Client: The site on this Tc1-like transposase domain protein from Rhizopus oryzae mixes hydrophobic patches and an exposed strand edge with many lysines and arginines. How does a binder cover the greasy parts while accommodating all that positive charge?

The target is: MPRALPQDTQDSIKSALMSNKSPKDIAGEFGIYPKTVRRYRNKLFAPMVPATHGRHVLVSSAMKEYIKVLLIKGALKTAKNAHRMLMRLGYPMSYRSAINVLVSMGFHARRKKKQPLSTNNHRKQSGIK

The starting minibinder, 63 residues long, is: SEDDMVIRYLAALFANGLPSKALTDLIVERVAEIFDREEEEEEEQEGSEEEEEEDDYYIYPNQ

The two are predicted to dock like this:
């Protein structure tokens, strides 16, 4: 049984878990038991589901604050704008990844879908009721 | 592009220290100008290109 892994190795395990590798695959790659990998995952992601897909880009805390201020003050209003900003700051990622970053910073994303019918969740529309 | 470089410079200014309220407001205003101009240019080019962005999302603070 190897001792505690070097920090660089631990960082590689974190990245593999974020890349949606299974604990069994990670255990084989790093020569540790799958239960050790699951325990490490639980410390990193509790209480969350281990399900990252595709590339994962780490946005610095300073740039998260920048984006946050821009959103709060209204310079950026949509996920499209925020994604474009992240790309411009040097963080290539998918549109979905950008939304995940915004949610992780404490923002909500609401889809701009077509309203099927009622506006304002509809006020007392007579004639229909 | 030039707007990309400006945005990165403003990000670096923000990141290098806690900007004052006045500096923060200037940074926000400049970024807003760039994004507003780009939306305006997209509409001038082809208004039918993204007239209905059903897959886009509005972003709101949690408070």
């Amino acid at each position: 049984m190897p001792r505690a892994l070097p920090q660089d190795t631990q960082d590689s395990i974190k990245s593999a878990l974020m890349s949606n590798k299974s604990p069994k695959d990670i255990a084989g790659e790093f020569g540790i038991y799958p239960k050790t990998v699951r325990r490490y995952r639980n410390k990193l992601f509790a209480p969350m589901v281990p399900a990252t897909h595709g590339r994962h880009v780490l946005v610095s805390s300073a740039m998260k604050e920048y984006i946050k201020v821009l959103l709060i003050k209204g310079a950026l209003k949509t996920a499209k704008n925020a994604h474009r900003m992240l790309m411009r700051l040097g963080y290539p990622m998918s549109y979905r990844s950008a939304i995940n970053v915004l949610v992780s910073m404490g923002f909500h994303a609401r889809r701009k879908k077509k309203q099927p019918l009622s506006t304002n969740n509809h006020r007392k529309q007579s004639g229909i009721k | 592009s030039e707007d990309d470089m400006v945005i990165r410079y403003l990000a670096a200014l923000f990141a290098n220290g806690l900007p004052s309220k006045a500096l923060t407001d200037l940074i926000v205003e400049r970024v807003a100008e760039i994004f507003d101009r780009e939306e305006e240019e997209e509409e001038e080019q082809e208004g039918s290109e993204e007239e209905e962005e059903e897959d886009d999302y509005y972003i709101y603070p949690n408070q």

Consultant: All structures and binding outcomes here are computed, not measured. The binder's first helix sets F14 against target E65, Y66 and V69. Its second helix covers target L70, A75 and M85 and offers acids to nearby basic residues. A strand, binder Y57 to P61, pairs with the target's strand around H108 and R110. Each trial alters the parent sequence, meaning the best design so far.

Client: Do the replacements F14L, I27Y and V28E hurt binding?

Consultant: Yes, predicted binding suffers badly. In the parent sequence, binder F14 and I27 both touch target Y66, while binder V28 meets target K73. The variant has no reliable placement, so its contacts are unknown and no single replacement can be blamed.

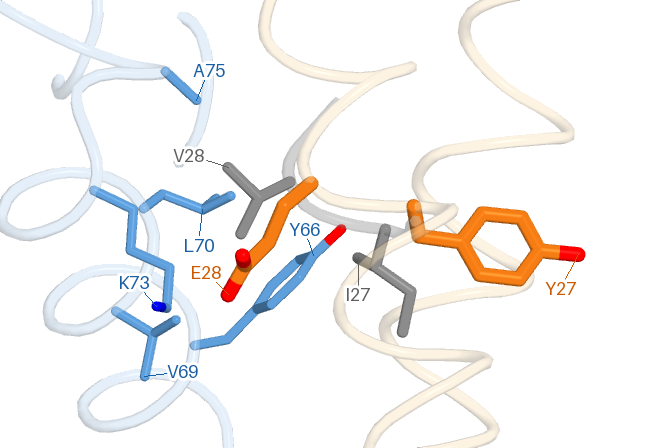
V28E and I27Y overlaid on the parent pose near target Y66 and K73, with old side chains gray, new ones orange and target residues blue. In every panel, a dashed line is a polar contact in that particular model; the text goes by what most predictions agree on, which may be fewer bonds.

Client: Do D25E, I34S and Y58W cost us anything?

Consultant: Yes, some predicted binding is lost. In the second helix, D25E gives up a salt bridge to target K73, while position 34 stays marginal. On the strand, tryptophan keeps the tyrosine's contacts and adds target K77. The lost bridge may matter, but it isn't tested alone.

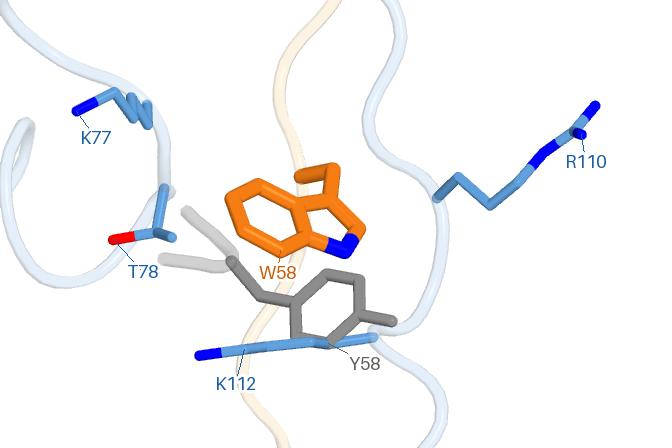
Y58W beside target K77, T78, R110 and K112.

Client: Do E33R, F35Y and E43A weaken the interaction?

Consultant: No, the modelled interaction tightens, and all three enter the parent sequence. In the second helix, Y35 still lies against target L76, N81 and M85, and now hydrogen-bonds to R88 and the backbone of N81 and M85. Binder positions 33 and 43 make no lasting contact. The added hydroxyl is a plausible contributor, but the gain belongs to the set.

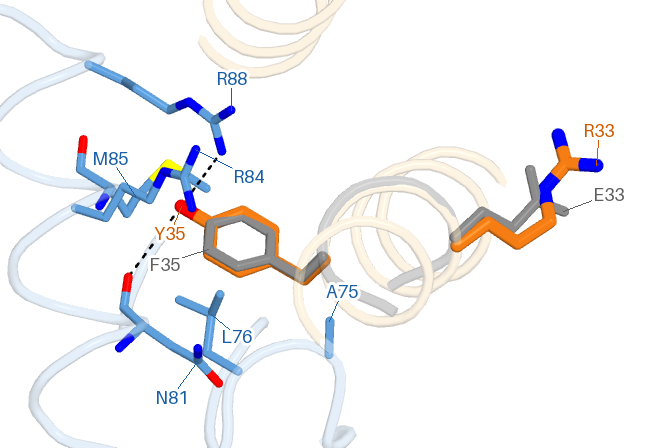
F35Y and E33R, with the old binder overlaid on the new pose, near target N81, M85 and R88.

Client: Is binding preserved, improved or reduced following Y9I, F14V and D56H?

Consultant: Sharply reduced, by prediction. Binder position 9 lets go of target L17, M18 and F45, and V14 reaches only target Y66. In the loop before the binder's strand, H56 keeps a backbone bond to target K112 but loses the aspartate's hydrogen bonds to T78, K80 and Y95. The binder also shifts, so the causes are entangled.

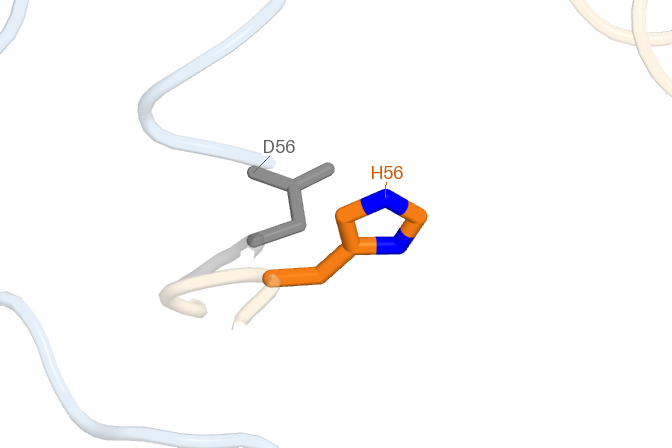
D56H, with the old binder overlaid on the new pose and no target residue close enough to draw.

Client: After L10G, T24I and V31A, how well does it bind?

Consultant: About as well as before, the predictions suggest. G10 only grazes target M18, where leucine rested, and binder position 24 remains peripheral. A31 keeps target L70 but loses A75. The parent sequence stays.

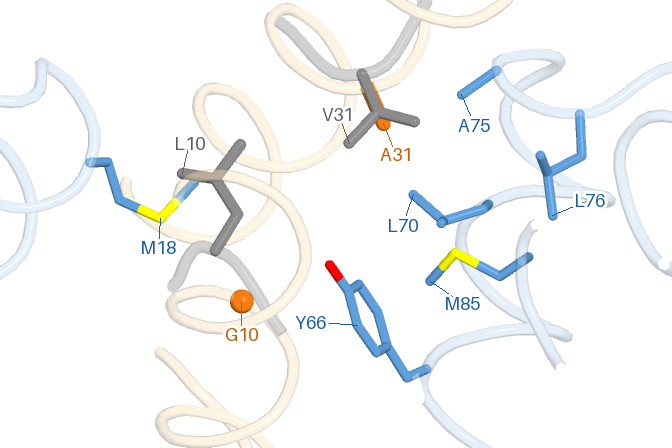
V31A and L10G near target M18, Y66, L70 and A75.

Client: Imagine a version differing only by E29M, E51D and D56V. How would its affinity compare?

Consultant: Predicted affinity is comparable, so it isn't adopted. Binder positions 29 and 51 make little or no contact. V56 touches target T78 and keeps the backbone bond to K112, though the pose moves. The aspartate's side-chain hydrogen bonds therefore look dispensable in this combination.

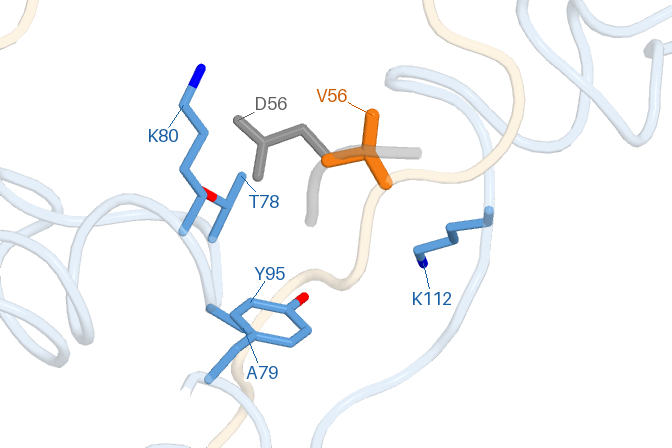
D56V among target T78, K80, Y95 and K112.

Client: Do Y9K, F14K and E38D hurt binding?

Consultant: Yes, the predicted loss is large. Binder D38 preserves the salt bridges to target R84 and R88, but K9 leaves its hydrophobic patch, K14 retains only target Y66, and the pose shifts. Charged, flexible lysines are probably poor substitutes for aromatic rings on these surfaces.

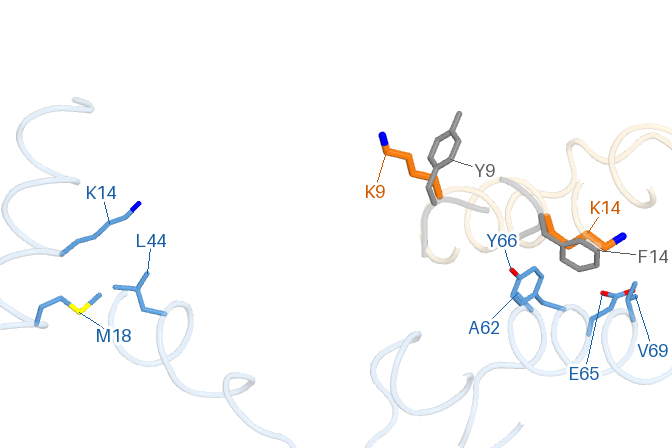
F14K and Y9K near target M18, E65, Y66 and V69.

Client: Is there a cost to F14L, V28L and Y57G?

Consultant: Yes, a heavy one in predicted binding. Binder Y57 normally nestles against target Y95, I99 and A109 through R111. Glycine removes that ring and may loosen the strand, while F14L removes another ring and V28L adds bulk by target K73. No dependable pose emerges to show which matters most.

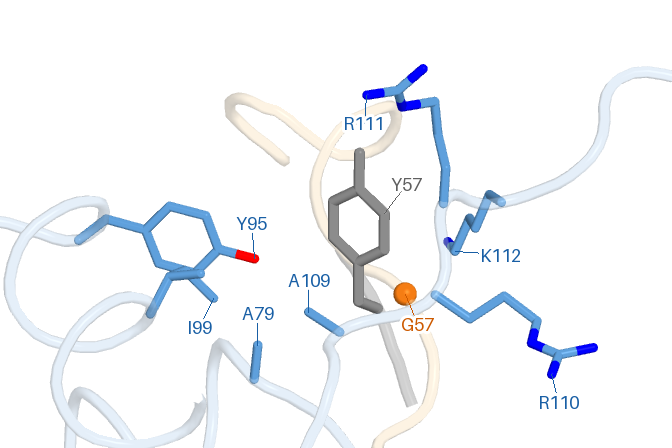
Y57G beside target A79, Y95, I99 and A109.

Client: Does L10G alone weaken the interaction?

Consultant: No, the computed interaction is essentially unaffected. The first helix loses leucine's contact with target M18, and glycine merely brushes target Y66. That side chain seems to contribute little, and the parent sequence stands.

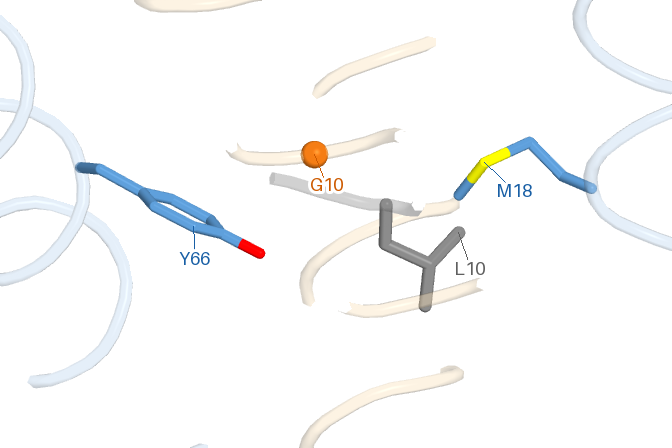
L10G near target M18 and Y66.

Client: Following L18K, L23E and Y35F, is binding preserved, improved or reduced?

Consultant: Preserved in the prediction, with nothing carried forward. Binder K18, in a loop, skims target K14, and binder position 23 trades target K14 for M18. F35 keeps the ring's packing without the hydroxyl's hydrogen bonds, which cautions against crediting those bonds for the earlier gain.

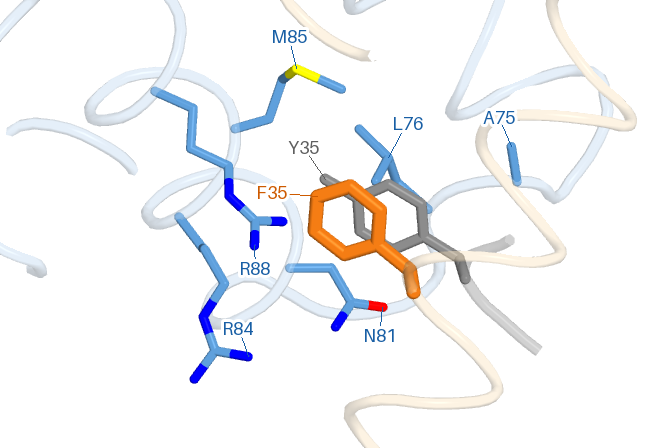
Y35F among target L76, N81, R84, M85 and R88.

Client: How well does it bind after A15V?

Consultant: It is expected to bind about as before. Valine on the first helix settles against target A62 and M63, which alanine hardly reaches, while binder R8 and L13 lose contacts. There seems to be room for it but no net benefit, so alanine stays.

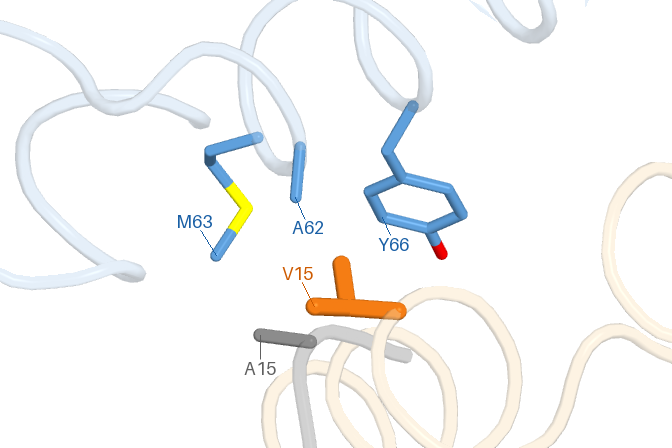
A15V beside target A62, M63 and Y66.

Client: Suppose the only difference is D55N. How would affinity compare?

Consultant: Predicted affinity is higher, and N55 joins the parent sequence. This third-helix position scarcely touches target Y95 before or after, and asparagine adds only a faint contact with R111. Elsewhere, binder E52 gains a salt bridge to target K80. Removing a charge may help this acidic stretch settle, but the direct contacts don't explain the gain.

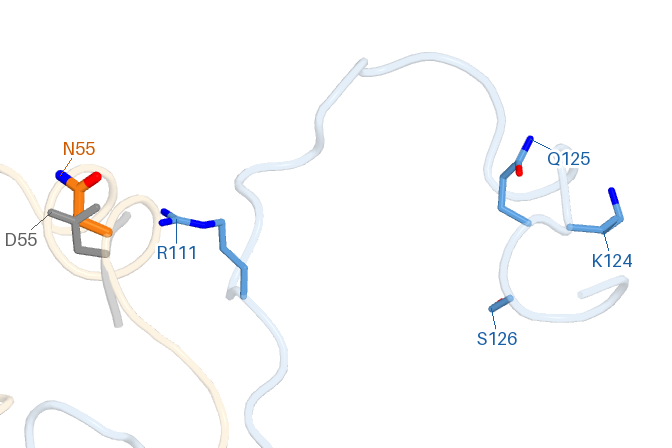
D55N near target R111, K124, Q125 and S126.

Client: Do D4G, L10V and Y57L hurt binding?

Consultant: Yes, predicted binding falls steeply. G4 forfeits a salt bridge to target R88, although V10 gains packing against target M18 and Y66. L57 keeps its backbone bond to target A79 but no longer reaches Y95 or I99. Leucine may be too short for that pocket, though its effect isn't isolated.

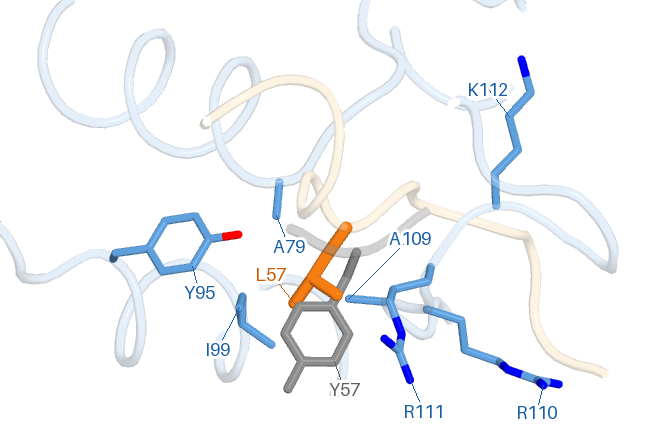
Y57L among target A79, Y95, I99 and A109.

Client: Do R8N, L10G and L18S cost us any binding?

Consultant: No, modelled binding holds, though the parent sequence is retained. N8 only glances off target R88, where arginine lay closely, and binder positions 10 and 18 have little contact to lose. The bridge from binder D4 to target R88 also disappears, which points suspicion toward Y57L in the previous trial.

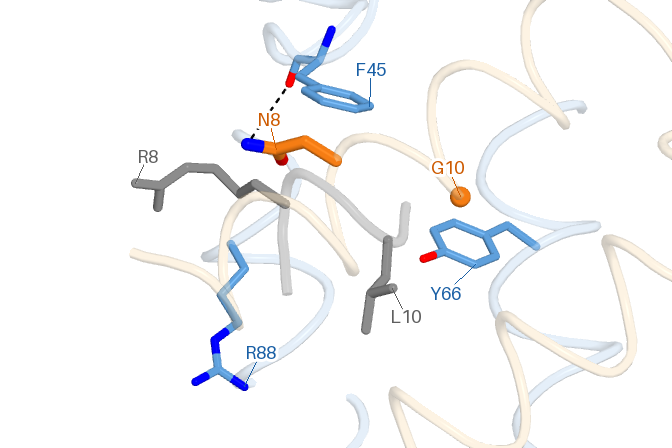
R8N and L10G near target F45, Y66 and R88.

Client: Do R8Q, F14V and E39W weaken the interaction?

Consultant: Yes, it is predicted to weaken greatly. Beforehand, binder R8 meets target R88, F14 covers the target's Y66 patch, and E39 just reaches target N81. The variant can't be placed with confidence. Losing F14 again accompanies a large drop, though always alongside other replacements.

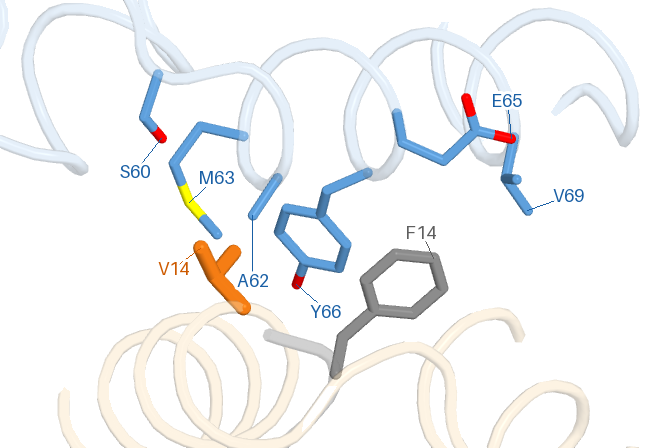
F14V overlaid on the parent pose near target E65, Y66 and V69.

Client: Is binding preserved, improved or reduced with V31A alone?

Consultant: Reduced, according to the prediction. Valine in the second helix fits against target L70 and A75, whereas alanine only skirts Y66 and L70, probably leaving the patch underfilled. The same replacement is tolerated with L10G and T24I in an earlier parent sequence, so its cost appears to depend on context.

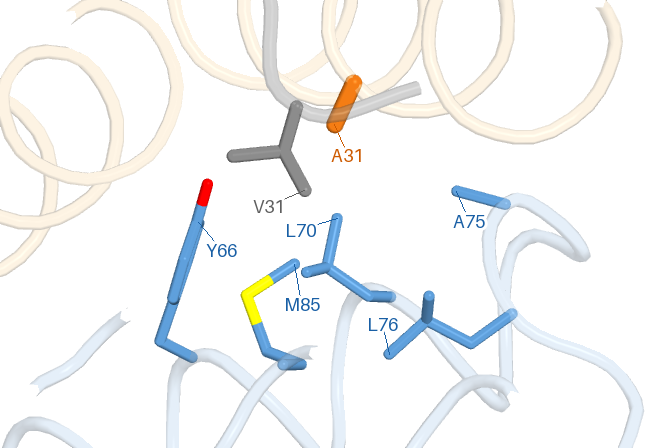
V31A beside target Y66, L70 and A75.

Client: After E39D, E40R and E51D, how well does it bind?

Consultant: Better than before, by prediction, and all three are carried forward. The shorter D39 on the second helix hydrogen-bonds to target N81, while binder Y35 loses its bond to that residue's backbone. Binder positions 40 and 51 have no persistent contact either way. Aspartate may fit better here, but its share is uncertain.

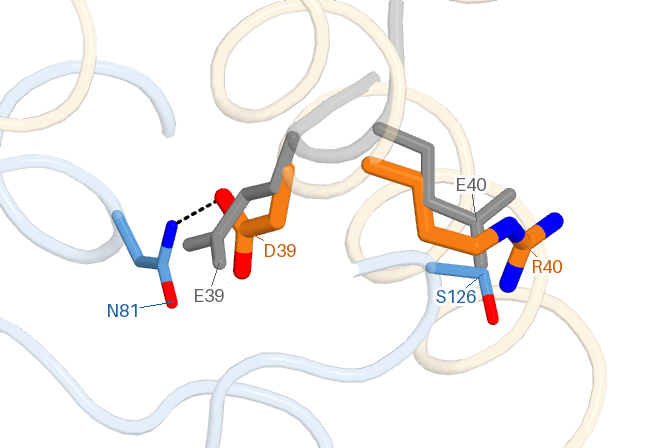
E39D and E40R, with the old binder overlaid on the new pose, near target N81 and S126.

Client: Imagine changing only Q45R. How would affinity compare?

Consultant: Computed affinity is roughly unchanged. Neither glutamine nor arginine in this binder loop engages the target consistently, so Q45 stays.

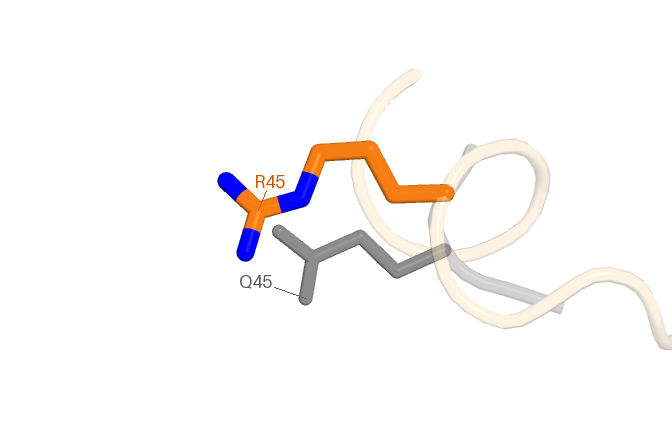
Q45R, with no target residue close enough to draw.

Client: Which design comes out best overall?

Consultant: The one carrying E33R, F35Y, E39D, E40R, E43A, E51D and D55N. It has a confidently modelled interface and is predicted to bind far better than the start.

Its sequence is: SEDDMVIRYLAALFANGLPSKALTDLIVERVARIYDREDREEAEQEGSEEDEEENDYYIYPNQ

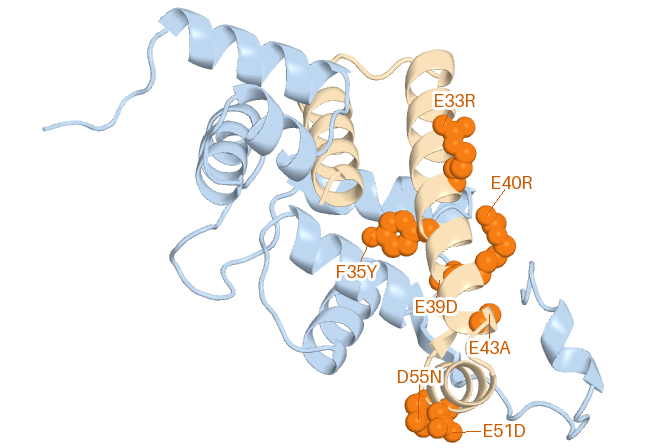
The whole final complex, with the target pale blue, the binder pale orange and side chains that differ from the start as orange spheres.

Client: So what does this target want from a binder?

Consultant: The predictions favor aromatic anchors: binder F14 against target E65, Y66 and V69, and binder Y57 against target Y95 and I99. Keep the paired strand too, including the untested I59, which sits among target L71, L102 and F107. On the second helix, they favor valine at 31 for target L70 and A75, and a ring at 35, tyrosine or perhaps phenylalanine, for target L76 and M85.

Around that core, acids at binder 4, 25, 36, 38 and 42 meet the target's lysines and arginines, and binder D39 bonds to target N81. More negative charge isn't always better, since neutral asparagine is preferred at binder 55. Avoid shrinking or charging F14 and shrinking Y57, although that evidence comes from combined replacements, and be wary of trimming V31.